The target is aminoglycoside 6-N-acetyltransferase from Bacillaceae.

Target sequence: MENYFTGNRVSLRPFREGDSTHIYQALLDPEFRKLTGTQTFFTEDSLEKAYKNFAEDKSRIDLVITDKETGAAIGDLALTEIDYINKNASLRIALYKKEHYGKGLGTEAISLLLQYAFEVLSLYRVYLNVYEYNSRAIRAYEKLGFVKEGAFRGELLWNGVHYDNLIMGILRHEFRPMSTNREGN

Starting minibinder sequence: MSRAEELARRADRILREGASSAEVKRLKRAMRSEMARLHREGRRREAEELALHYVRLRGGDPDEAFKDARELRDYAEAVVLDAARRRAI

All structures and binding effects here are computed predictions, not experimental findings.

## Candidate 1: binder position 39

Q: With the starting design as the reference, does the H39T variant hold on to the target more tightly?

A: Seemingly not; its predicted grip loosens. H39, in the binder's second helix, rests against target T40. The shorter threonine may not reach that surface, but the candidate cannot be placed reliably on the target, so this is only an inference. We keep H39.

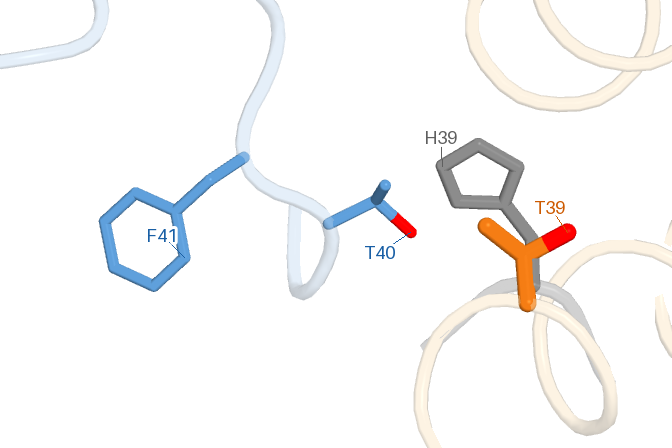
H39T near target T40 and F41, with the old side chain gray, the new one orange and target residues blue. The close-ups each come from a single predicted structure, whose polar contacts are dashed; the description keeps to bonds found in a majority of the models.

## Candidate 2: binder position 78

Q: Does A78M help or hurt?

A: It is predicted to hurt. A78, in the fourth helix, nestles against target A50 and F54. Methionine may be too bulky for that space, though its own contacts are uncertain. Alanine stays.

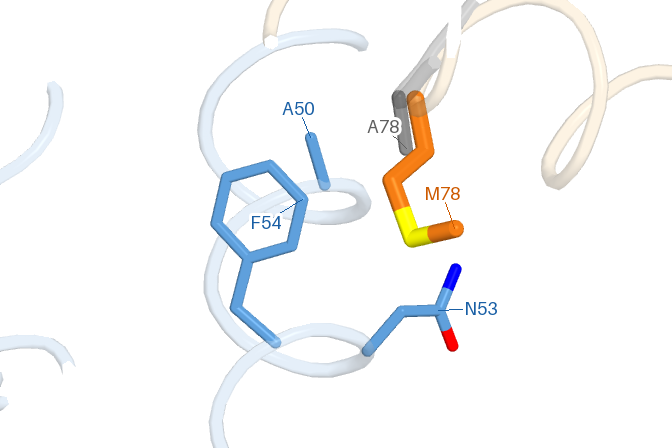
A78M beside target A50, N53 and F54.

## Candidate 3: binder position 25

Q: What happens to binding in the K25R variant?

A: It is expected to stay put. K25, in the second helix, hydrogen-bonds to target N88, whereas arginine finds no lasting partner. Binder R87 also loses touch with target V130. These losses do not explain the level result, and the reference is unchanged.

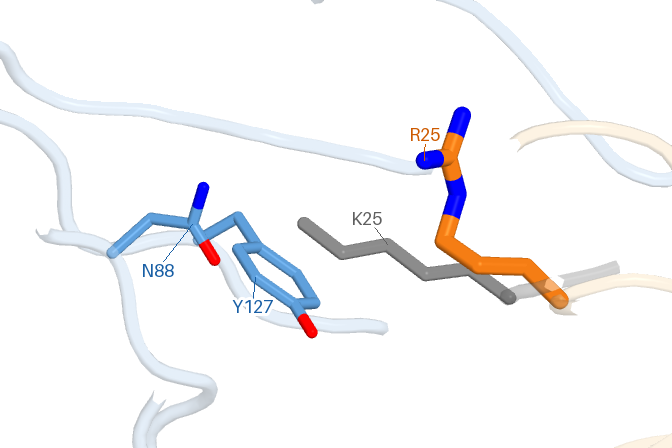
K25R with target N88 and Y127.

## Candidate 4: binder position 80

Q: So if I introduce V80H, does binding go down?

A: Yes, predicted binding drops. V80, in the fourth helix, lies against target T40 and F42. A compact, nonpolar side chain plausibly suits this patch better than a larger, polar ring, but there is no dependable structure of the variant to check. V80 remains.

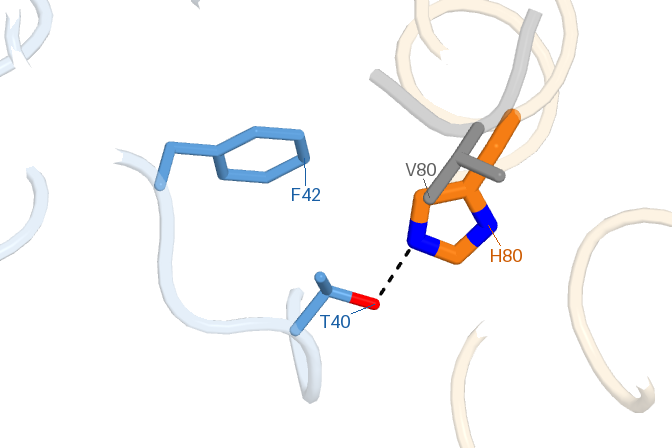
V80H next to target T40 and F42.

## Candidate 5: binder positions 75 and 85

Q: Does the Y75N + R85L variant grip the target more tightly?

A: Seemingly not; its modelled hold weakens. Y75, in the fourth helix, only grazes target N53. R85, in the binder's tail, hydrogen-bonds to target Y51, forms a salt bridge with D76 and lies against R92 despite their like charges.

Leucine can make neither polar bond, which offers one explanation. However, the mutations come together and the variant's placement is uncertain, so neither can take the blame alone. Both are dropped.

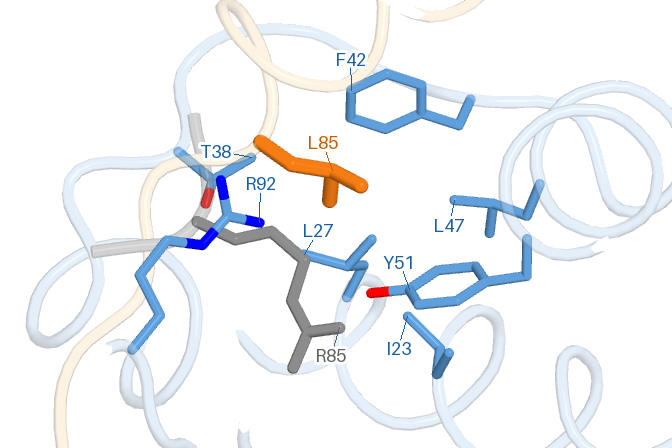
R85L among target residues including T38, F42, Y51 and R92.

## Candidate 6: binder position 81

Q: Does L81M help or hurt?

A: Neither, by prediction. L81, in the fourth helix, sits in a hydrophobic patch formed by target F42, L47, Y51 and F54. Methionine keeps those neighbours and also reaches A50, suggesting that either nonpolar side chain fills the space adequately. The reference keeps leucine.

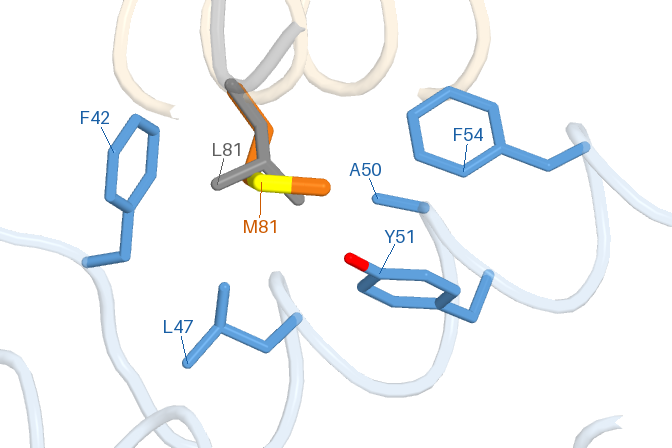
L81M amid target F42, L47, A50, Y51 and F54.

## Candidate 7: binder position 87

Q: What happens to binding in the R87Y variant?

A: It is predicted to go up. R87, in the tail, hydrogen-bonds to the backbone of target L91 and N129 and runs along R92, L128, N129 and V130. Tyrosine instead settles against target L91, R92 and I93, while the binder's backbone bond to N134 persists.

Removing a positive charge beside target R92 may outweigh the lost hydrogen bonds. This candidate becomes the reference.

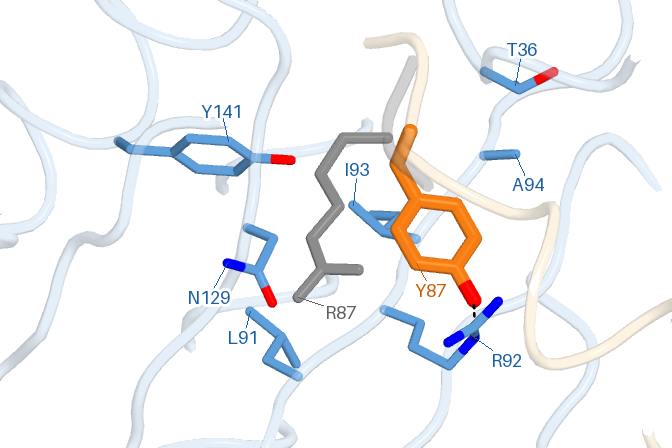
R87Y with target residues including L91, R92, I93 and N129.

## Candidate 8: binder position 84

Q: So if I introduce A84E, does binding go down?

A: No, predicted binding goes up by a large margin. A84, at the end of the fourth helix, leans on target T38. Glutamate keeps that contact, extends to T40, and hydrogen-bonds to the target backbone at Q39 and T40 as well as to the T40 side chain.

A carboxylate readily accepts hydrogen bonds from backbone amides and hydroxyls, so it probably anchors the helix end to this target loop. A84E joins R87Y in the reference.

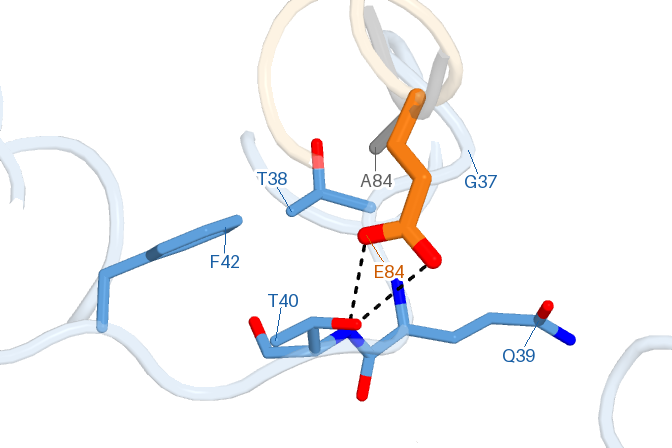
A84E beside target G37, T38, Q39, T40 and F42.

## Candidate 9: binder position 28

Q: Does the K28H variant hold the target more firmly?

A: Seemingly not; its computed grip stays similar. K28, in the second helix, forms a salt bridge with target E81. Histidine offers a hydrogen bond instead, and binder R58 gains a salt bridge to the same glutamate. These changes may balance out. K28 stays.

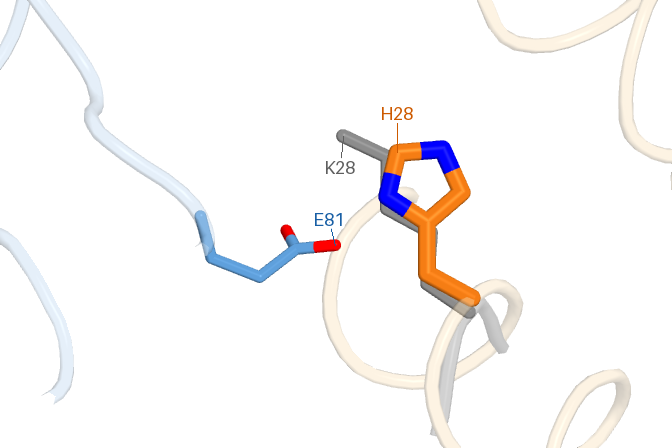
K28H and target E81.

## Candidate 10: binder positions 58 and 65

Q: Does R58K + A65R help or hurt?

A: It is predicted to help. In the third helix, K58 preserves arginine's salt bridge with target D57 and hydrogen bond to S59. In the following loop, A65 has no consistent partner, whereas R65 hydrogen-bonds to target N53 and forms a salt bridge with E56.

Added positive charge near this acidic stretch may be useful, but neither mutation is made alone, so the credit belongs to the pair. Both enter the reference.

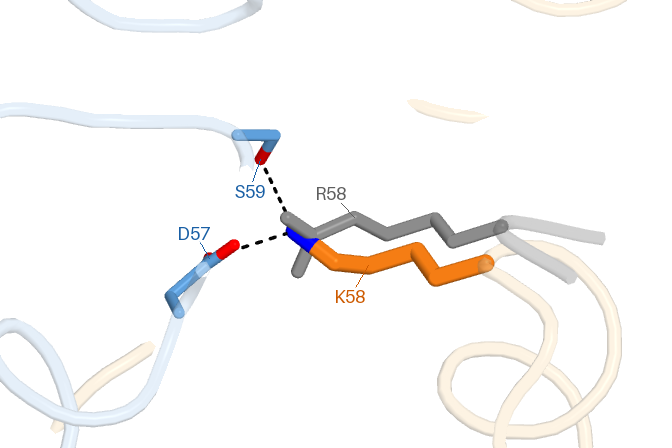
R58K with target D57 and S59.

## Candidate 11: binder position 75

Q: What happens to binding in the Y75R variant?

A: It is expected to fall sharply. Tyrosine and arginine both merely brush target N53, and the losses appear elsewhere. Binder K58 gives up its hydrogen bond to target S59, and binder R65 loses its bonds to target N53 and E56.

The aromatic ring may support the binder's local shape, though the contacts alone do not explain so large a drop. Y75 is retained.

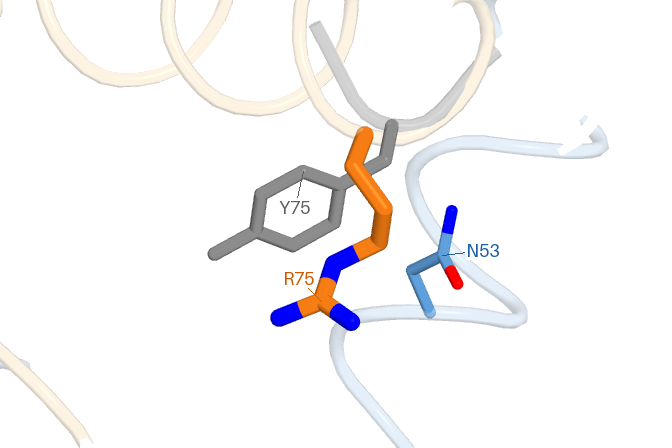
Y75R near target N53.

## Candidate 12: binder position 28

Q: So if I introduce K28I, does binding go down?

A: Yes, modelled binding drops. Lysine's salt bridge with target E81 gives way to a glancing contact. Since histidine is tolerated here and isoleucine fares worse, the glutamate seems to need a polar partner, though not necessarily a charged one. We keep lysine.

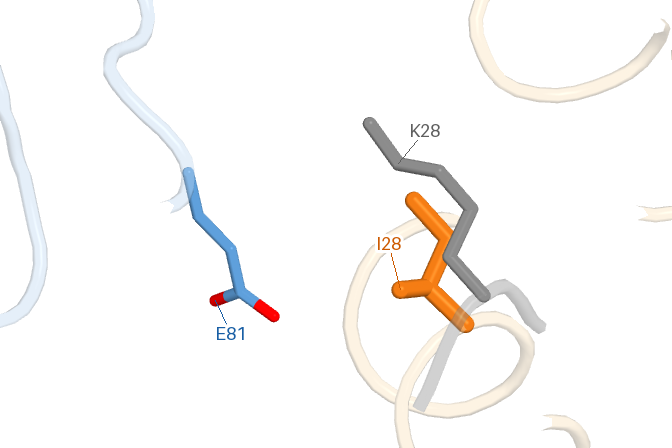
K28I beside target E81.

## Candidate 13: binder position 87

Q: Does the Y87S variant hold on to the target more tightly?

A: Seemingly yes; its predicted grip tightens. In the current reference, Y87 lies against target L91, R92, L128, N129 and V130 and hydrogen-bonds to the N129 backbone. Serine trades these for close contact and a hydrogen bond with target Y141, keeping the backbone bond to N134. Binder R86 now also touches target N129, and binder I89 reaches target L95.

With tyrosine ahead of arginine and serine ahead of tyrosine, a small, neutral, polar residue may let the tail settle best. S87 is carried forward.

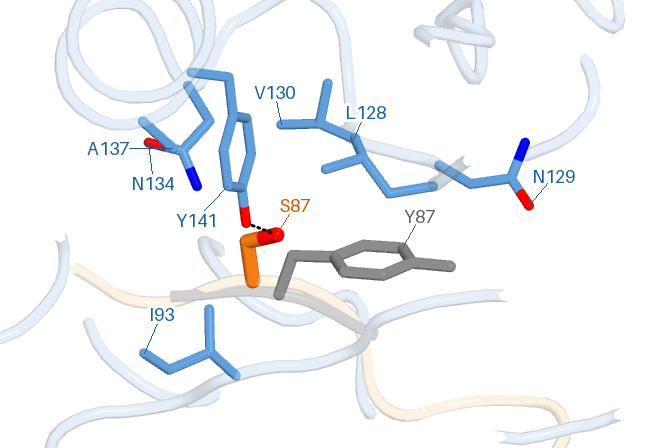
Y87S among target residues including N129, V130, N134 and Y141.

## Candidate 14: binder position 74

Q: Does D74H help or hurt?

A: Neither, as computed. In the fourth helix, aspartate and histidine both rest against target K49. The aspartate makes no salt bridge there, which may be why its charge is dispensable. The reference stands.

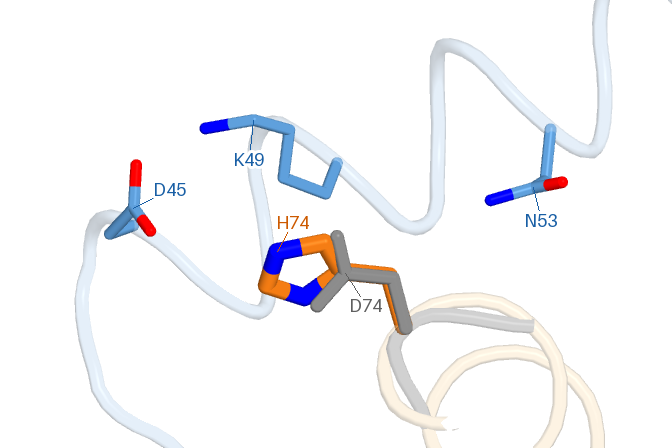
D74H with target D45, K49 and N53.

## Candidate 15: binder position 82

Q: What happens to binding in the D82E variant?

A: It is predicted to stay about level. Either acid, projecting from the fourth helix, touches target F54 and forms a salt bridge with R60. The longer glutamate also approaches the negatively charged target E81, with no evident net cost. D82 remains.

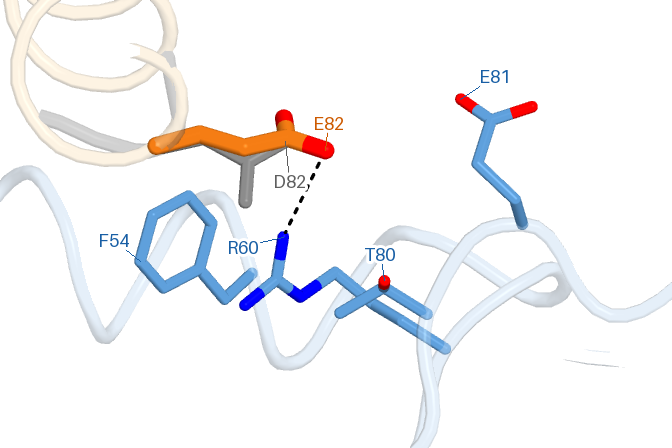
D82E near target F54, R60, T80 and E81.

## Candidate 16: binder position 65

Q: So if I introduce R65K, does binding go down?

A: No, predicted binding holds steady. Lysine loses arginine's bonds to target N53 and E56 without finding a stable replacement, and binder K58 loses its hydrogen bond to target S59.

Those particular bonds therefore seem unnecessary, and are unlikely by themselves to explain the results for R58K + A65R or Y75R. A positive charge in the vicinity may be enough. R65 stays.

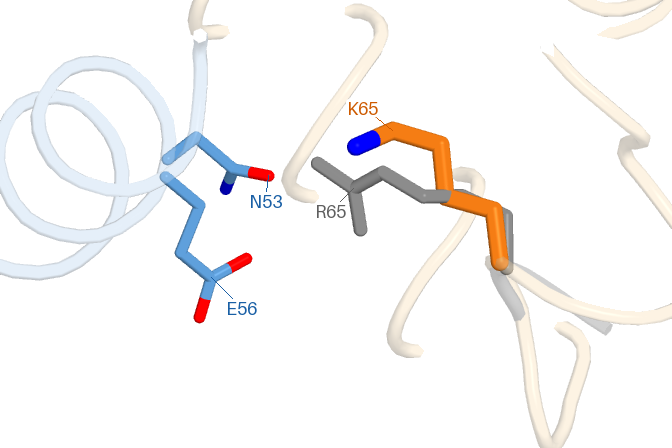
R65K with target N53 and E56.

## The overall best design

The best design carries R58K + A65R + A84E + R87S relative to the start. It is predicted to bind far better, and its interface is modelled with confidence.

Final sequence: MSRAEELARRADRILREGASSAEVKRLKRAMRSEMARLHREGRRREAEELALHYVRLKGGDPDERFKDARELRDYAEAVVLDAERRSAI

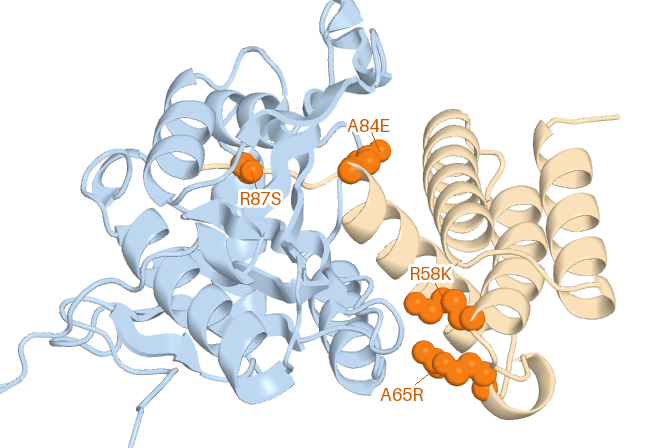
The final complex, with the target pale blue, the binder pale orange and side chains that differ from the start as orange spheres.

## What this target wants from a binder

The predictions favor a nonpolar face on the binder's fourth helix, set against target F42, L47, A50, Y51 and F54. That means a small A78, a compact V80, and leucine or methionine at 81. Beside this face, they favor an acid at 82 for target R60 and especially glutamate at 84 for target Q39 and T40.

In the tail, they favor a small, neutral serine at 87 facing target Y141. Around it, the best design keeps R85 paired with target D76 and Y51, while binder R86, A88 and I89 bond backbone to backbone with the target. Elsewhere, they favor a polar partner at 28 for target E81, and K58 together with a basic residue at 65 near target E56 and D57.

They argue against bulk at binder positions 78 and 80, threonine at 39, a nonpolar residue at 28, the Y75N + R85L pair and, most strongly, arginine in place of Y75, even though that tyrosine hardly meets the target.